# Shaping a nanobody against a BrnT family toxin

How does a binder grip a surface where polar backbone groups lie among greasy side chains? This site on a BrnT family toxin from Thiorhodovibrio frisius presents a beta strand surrounded by hydrophobic patches and acidic residues. Covering it means replacing the hydrogen bonds that water supplies while also fitting its nonpolar contours.

Target sequence: MALNFEWDETKASSNRAKHGIDFDEAVTVFTDALAITIADPSHSREEARFIDVGLSVRCRLLVVVYTERGDNIRVISCRKATSAERKEYERAT

Starting nanobody: QVQLVESGGGSVQAGGSLRLSCAASGSLSSFNAVGWFRQAPGKEREGVAALGIDVGRRYYANSVKGRFTVSLDNAKNTVYLQMNSLKPEDTALYYCAASTSPERPNIPPERFDYWGQGTQVTVSA

Here is the predicted structure of the unmutated complex.
Amino acid sequence: MALNFEWDETKASSNRAKHGIDFDEAVTVFTDALAITIADPSHSREEARFIDVGLSVRCRLLVVVYTERGDNIRVISCRKATSAERKEYERAT
Amino acid sequence: QVQLVESGGGSVQAGGSLRLSCAASGSLSSFNAVGWFRQAPGKEREGVAALGIDVGRRYYANSVKGRFTVSLDNAKNTVYLQMNSLKPEDTALYYCAASTSPERPNIPPERFDYWGQGTQVTVSA
Repeated sequence: MALNFEWDETKASSNRAKHGIDFDEAVTVFTDALAITIADPSHSREEARFIDVGLSVRCRLLVVVYTERGDNIRVISCRKATSAERKEYERAT
Repeated sequence: QVQLVESGGGSVQAGGSLRLSCAASGSLSSFNAVGWFRQAPGKEREGVAALGIDVGRRYYANSVKGRFTVSLDNAKNTVYLQMNSLKPEDTALYYCAASTSPERPNIPPERFDYWGQGTQVTVSA
């Protein structure tokens, strides 16, 4: 039942340089019981892509883009949520 | 045998709102997830929204994000789909479905074993 995470280390380094967020933090969003998951249709031909909006263990609201590969979650990118995304997240609480 | 019964479908003009209800004959707490799917004529069934029963995690198709809201009323043993800003493209037969499988962040119908009969939603231009 535990989720397994994977990613491309080059992508992880680029994401940290650009957004200041480690993928090790990003995956902690999956423990947020109030996270919102959205299907991302922009990559529908190869693998289904998803977006989670949720709080990390560092108490930052993050937007995590990922795919599912069997029982694994492959992280693609992560950034901080915008003000609009935060309002949507808070509406559900 | 658990049965799911949808209600609240109907006809509405574009921009309007409808609220669908899904009542279960048994306790919803026996499921891990309840979701809403839809099928328009000539199209494949697609996931619309889902809710984890124990945890409350919410799932939406990108096409309905910001317009539809899934919620649970434990006291009434009912899951709702509030549909706002409806478009003609939302016209479909809407199904409630439930899963006893472990919750995963996806919407494919293969994960849902219990299905309602469907309620029609028609949105005129």

Every structure and outcome here is a computed prediction, untested by experiment. Numbering runs sequentially along each chain, without an antibody scheme.

Initially, the binder's R58 in CDR2 and framework residues Y60 and N62 pair their backbone with target T37 and A39. Binder R57 forms a salt bridge with target D52, and R104 in CDR3 forms one with target D71. Each step makes substitutions in the template, the best nanobody so far.

Step 1. G56->A/P105->G ranks far lower than the start. In the template, G56 of CDR2 grazes target A33, while P105 of CDR3 rests against target Y66 and I73. The variant cannot be placed reliably. Losing glycine's backbone freedom or proline's rigidity could be responsible, but the effects are not separated.

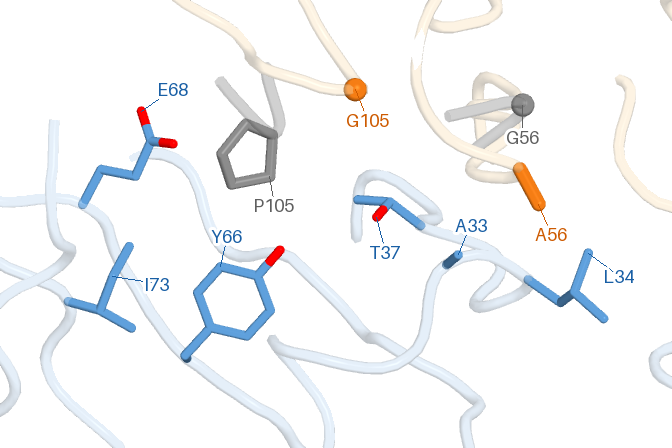
P105->G/G56->A laid onto the template's pose near target A33, Y66 and I73, with old side chains gray, new ones orange and target residues blue. These views use one predicted model apiece and draw its polar contacts as dashes; some don't hold up in repeat predictions, and the text doesn't count them.

Step 2. N106->S leaves the ranking about the same. Serine keeps this CDR3 position's contact with target F50 and adds hydrogen bonding to target E68. New hydrogen bonds may merely repay the cost of displacing water, and the template keeps N106.

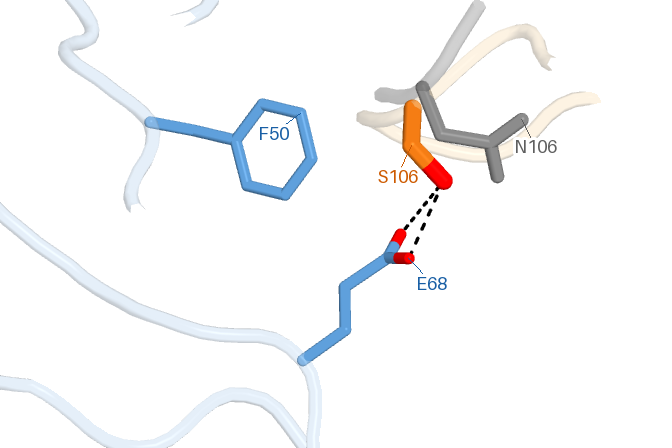
N106->S beside target F50 and E68.

Step 3. Y59->L/R104->N/I107->K is strongly disfavored by the calculation. Beforehand, Y59 lies against target T37, R104 engages target G70 and D71, and I107 has no stable partner. Asparagine cannot preserve the salt bridge, but without a dependable model of the variant, no single substitution can be blamed.

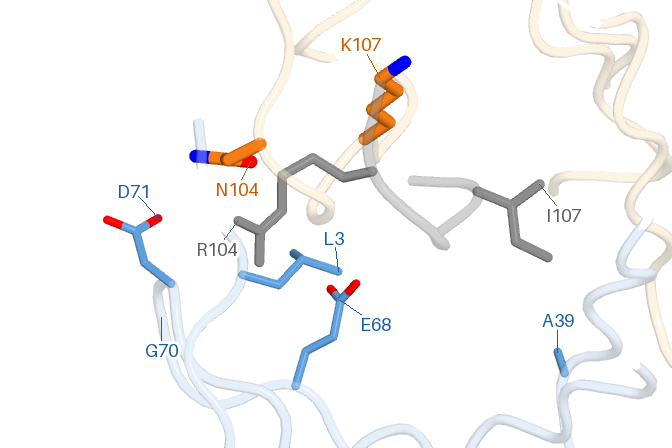
R104->N/I107->K laid onto the template's pose near target E68, G70 and D71.

Step 4. R57->K/R104->K/N106->D is a much poorer predicted binder. The original arginines pair with target D52 and D71, and N106 touches target F50. Lysine retains the charge with fewer hydrogen-bond donors, while aspartate brings negative charge toward an acidic surface. Any of these changes might matter, and the binding geometry is unresolved.

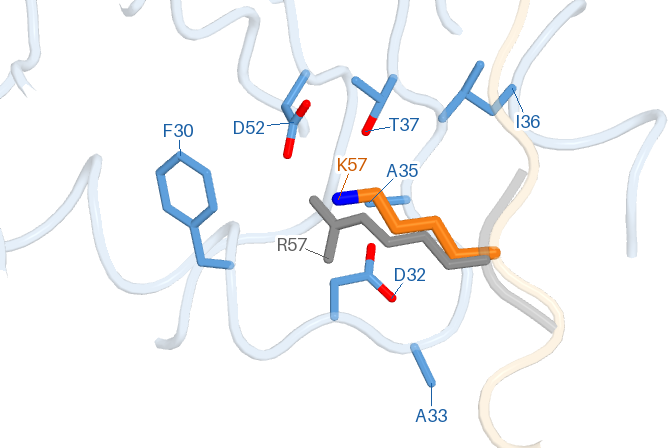
R57->K laid onto the template's pose near target F30, T37 and D52.

Step 5. V55->T ranks lower. Valine in CDR2 meets the methyl group of target A33, whereas the threonine variant has no trustworthy placement. The side chains are similar in size and shape, which suggests that a hydroxyl is unwelcome at this nonpolar contact.

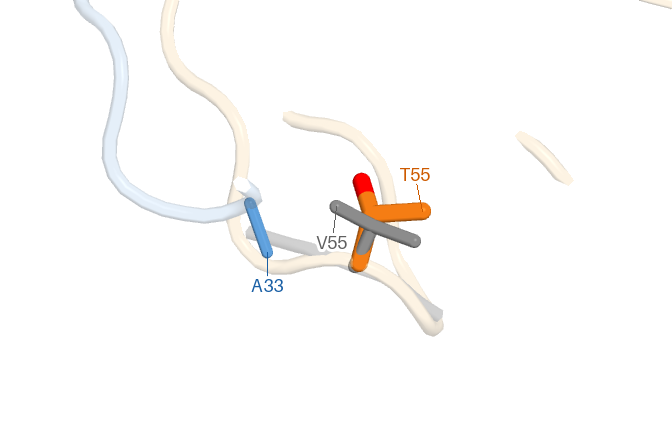
V55->T beside target A33.

Step 6. R104->N/I107->Y is disfavored by the calculation. It removes the charge that pairs with target D71 and puts a large ring at a CDR3 position with no lasting target contact. The lost salt bridge is a plausible cause, though the tyrosine could contribute and the new complex is too uncertain to tell.

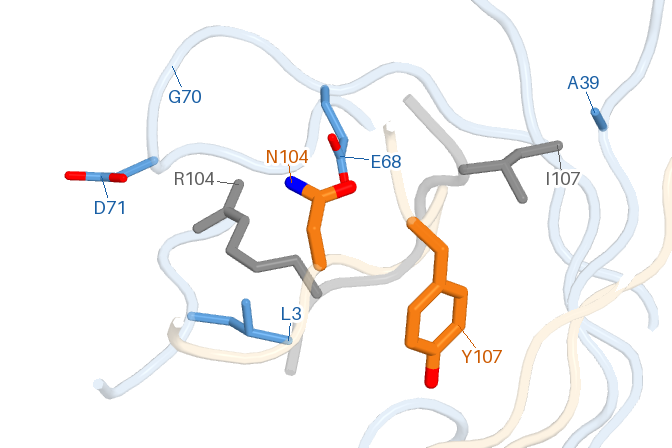
R104->N/I107->Y laid onto the template's pose near target A39, E68 and D71.

Step 7. V55->P/R57->K/P108->S is a better predicted binder and becomes the template. P55 keeps the contact with target A33. K57 retains hydrogen bonding to target T37 and bonds to the backbone of target A35, giving up arginine's links to target F30 and D52. Position 108 stays off the interface.

The whole binder shifts: R58 reaches the backbone of target Y89 and I107 meets target A39, while CDR3 loses contacts with target G70, Y66 and F50. The gain belongs to the substitutions as a group.

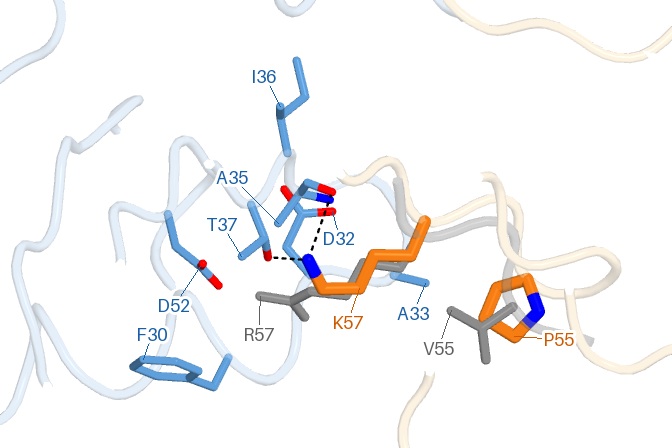
R57->K/V55->P near target A33, A35, T37 and D52.

Step 8. K57->R/Y59->R ranks far lower. Both template residues contact target T37, and K57 also bonds to the backbone of target A35. No reliable arrangement emerges afterward. Long, positively charged side chains may crowd each other on this face of the strand.

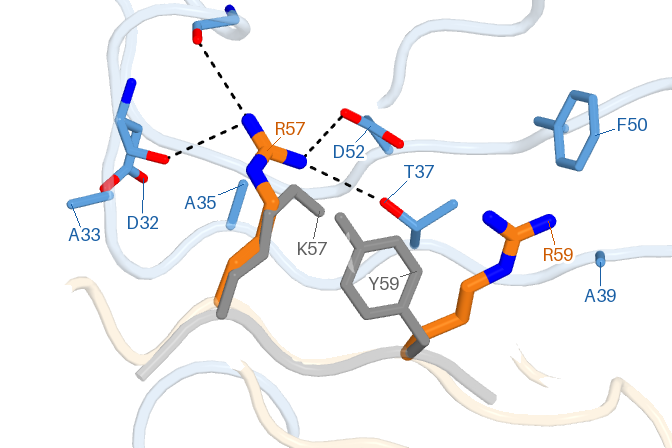
K57->R/Y59->R near target A35, T37 and D52.

Step 9. F31->L is favored by the calculation and is carried forward. Neither phenylalanine nor leucine makes a persistent target contact from this CDR1 position, so the contacts do not explain the improvement.

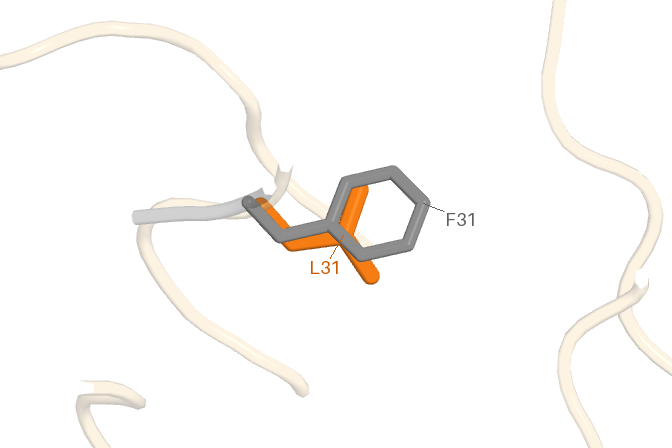
F31->L, with no target residue close enough to draw.

Step 10. With G56->L/K57->R, predicted binding is much poorer. Template G56 skims target L34, and K57 fits against target A35 while hydrogen bonding to it and to target T37. The variant has no well-defined position on the target, perhaps because both substitutions add bulk where CDR2 approaches closely.

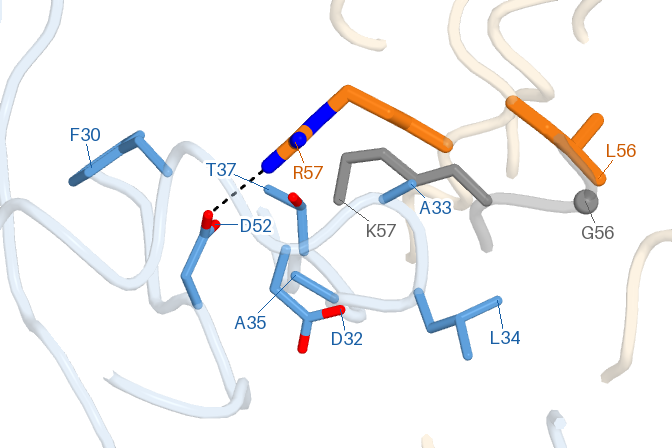
K57->R/G56->L near target L34, A35 and T37.

Step 11. R58->H/Y59->F falls far down the ranking. R58 lies along target I36, pairs its backbone with target T37, and bonds to the backbone of target Y89 and R91. Histidine probably lacks that reach. However, Y59 also loses its hydroxyl, and the variant's contacts are too uncertain to assign a cause.

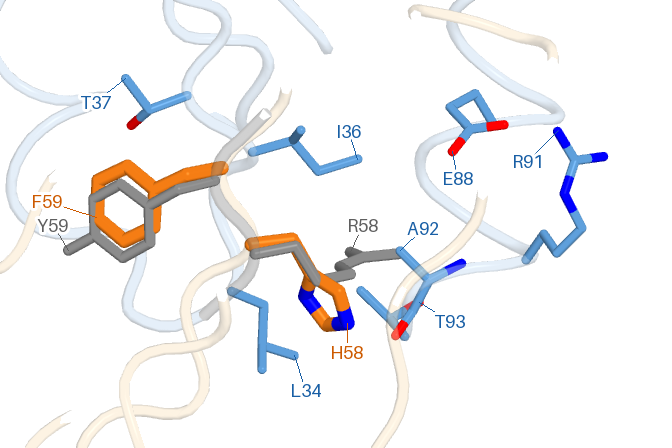
R58->H/Y59->F near target I36, T37 and R91.

Step 12. G56->S is heavily disfavored. Glycine's glancing contact with target L34 gives way to an equally light one with target A33. K57 gains a salt bridge to target D52 but loses its bond to target A35, R58 trades the backbone of target Y89 for that of A92, and Y60 meets target I38. These gains evidently do not compensate. Glycine may permit a loop shape that residues with side chains disturb.

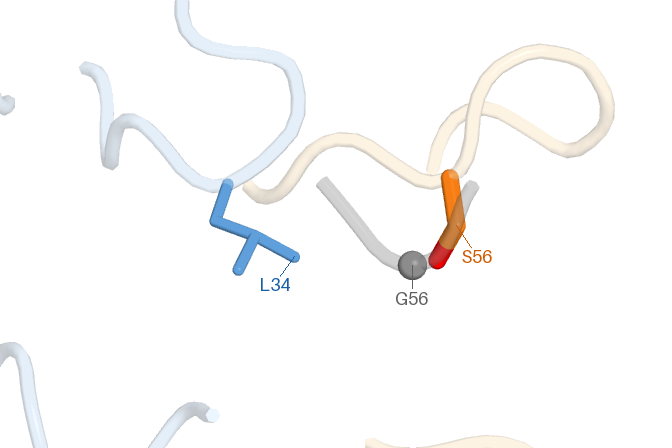
G56->S beside target L34.

Step 13. Y59->V/P105->I ranks higher and becomes the template. Valine maintains the contact with target T37, and neighboring Y60 now rests on target I38. Position 105 has no regular target partner before or after. Beta-branched valine suits strands and may help this segment settle, although this step alone cannot divide the credit.

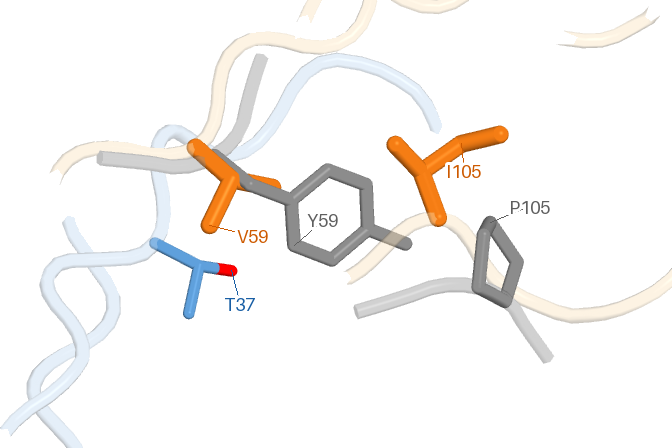
Y59->V/P105->I with target T37.

Step 14. V59->Y is a far poorer predicted binder. Tyrosine still touches target T37, but R58 loses its bond to the backbone of target E88. New contacts with target A35, L34 and Y66 do not rescue it. Because I105 stays in place, this reversal shows that valine itself matters.

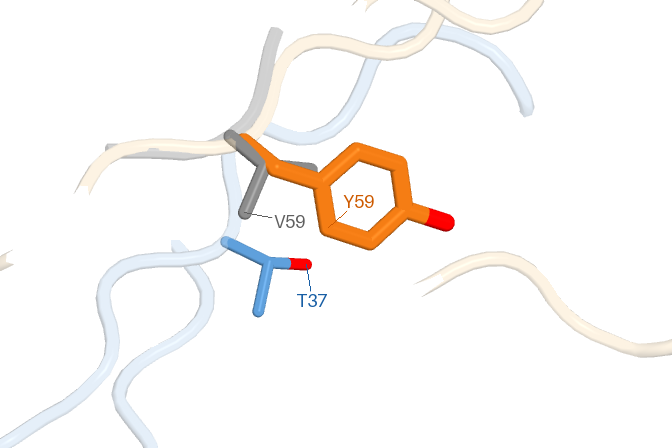
V59->Y beside target T37.

Step 15. V59->L ranks lower, so valine stays. Both residues lie against target T37, and the contacts show no clear difference. Leucine's smaller penalty compared with tyrosine is consistent with a preference for a compact side chain, possibly a beta-branched one.

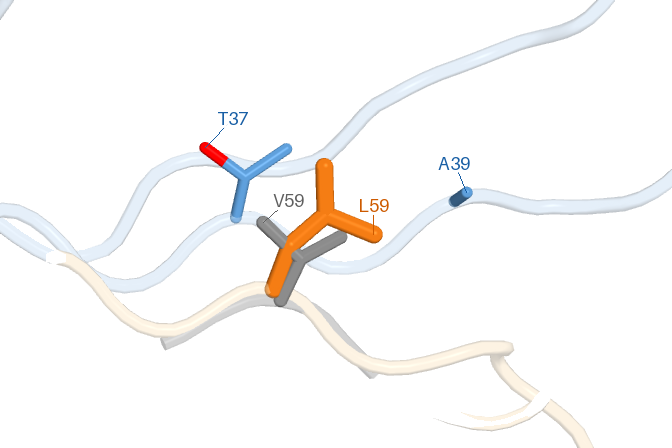
V59->L near target T37 and A39.

Step 16. L51->F/P55->V is strongly disfavored by the calculation. In CDR2, L51 touches target T93, a contact that phenylalanine fails to keep and that R58 also loses. V55 meets target A33 as well as proline's partner, target L34. A loosened hold on the target's C terminus may be the cost, as may the loss of proline's rigidity.

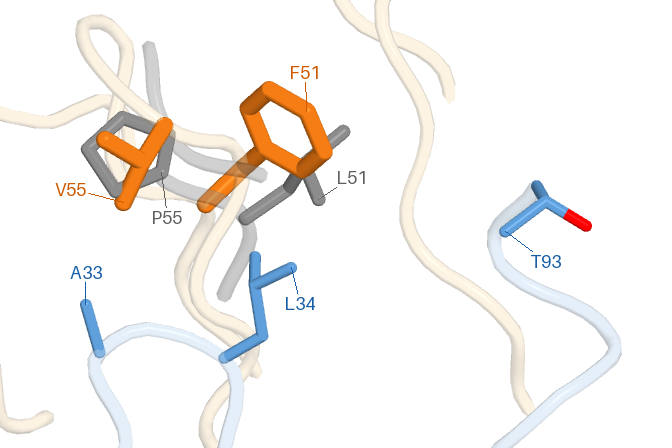
P55->V/L51->F near target A33, L34 and T93.

Step 17. P55->A/G56->S/R58->Y ranks far below the template. P55 and G56 sit by target L34, and R58 bonds to the backbone of target E88, Y89 and R91. The variant yields no credible complex. Tyrosine is unlikely to reproduce arginine's network, but G56->S is already costly alone in step 12.

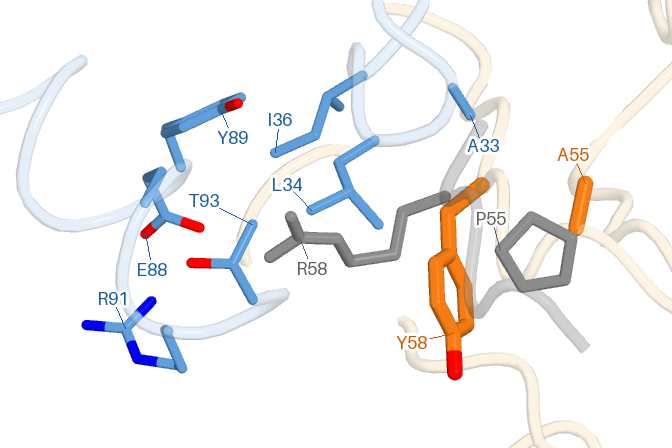
R58->Y/P55->A near target L34, I36, E88, Y89 and R91.

Step 18. S99->D ranks about level with the template and is not kept. Neither residue consistently reaches the target from this CDR3 position, which may be why the added charge is tolerated.

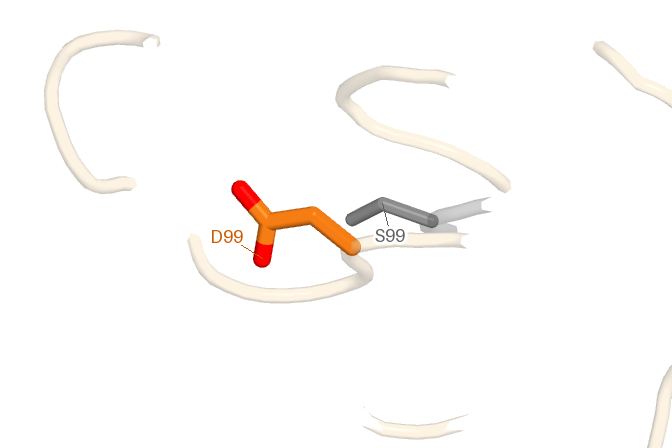
S99->D, with no target residue close enough to draw.

The best design is the template from step 13, carrying F31->L/V55->P/R57->K/Y59->V/P105->I/P108->S. It is a far better predicted binder than the start.

Final sequence: QVQLVESGGGSVQAGGSLRLSCAASGSLSSLNAVGWFRQAPGKEREGVAALGIDPGKRVYANSVKGRFTVSLDNAKNTVYLQMNSLKPEDTALYYCAASTSPERINISPERFDYWGQGTQVTVSA

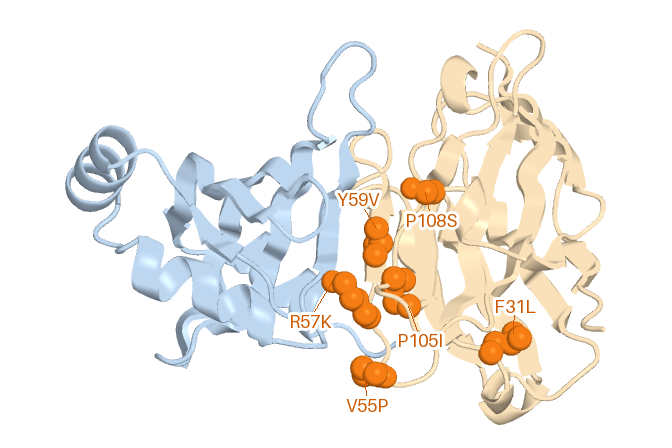
The final complex, with the target pale blue, the binder pale orange and side chains that differ from the start as orange spheres.

The predictions favor a binder whose CDR2 and adjoining framework run along the target's strand. Binder R58, Y60 and N62 pair with the backbone of target T37 and A39, while Y60, N62 and K65 cover target I38. R58 also spans target I36 and T93 and bonds to the backbone near the C terminus, a role suited to a long hydrogen-bond donor. At the margins, binder L51 meets target T93, T69 meets target R91, I107 meets target A39, and R104 forms a salt bridge with target E68. These roles rest on modelled contacts, since none of these residues is changed alone.

Around that core, the predictions favor a small nonpolar residue at binder position 55, glycine at 56 and compact valine at 59. Lysine at 57 suits target A35 and T37, though it is tested only in combinations, and leucine at 31 helps without an evident contact. They disfavor threonine at 55, serine at 56, larger side chains at 59, and every tested combination that replaces R58 or R104.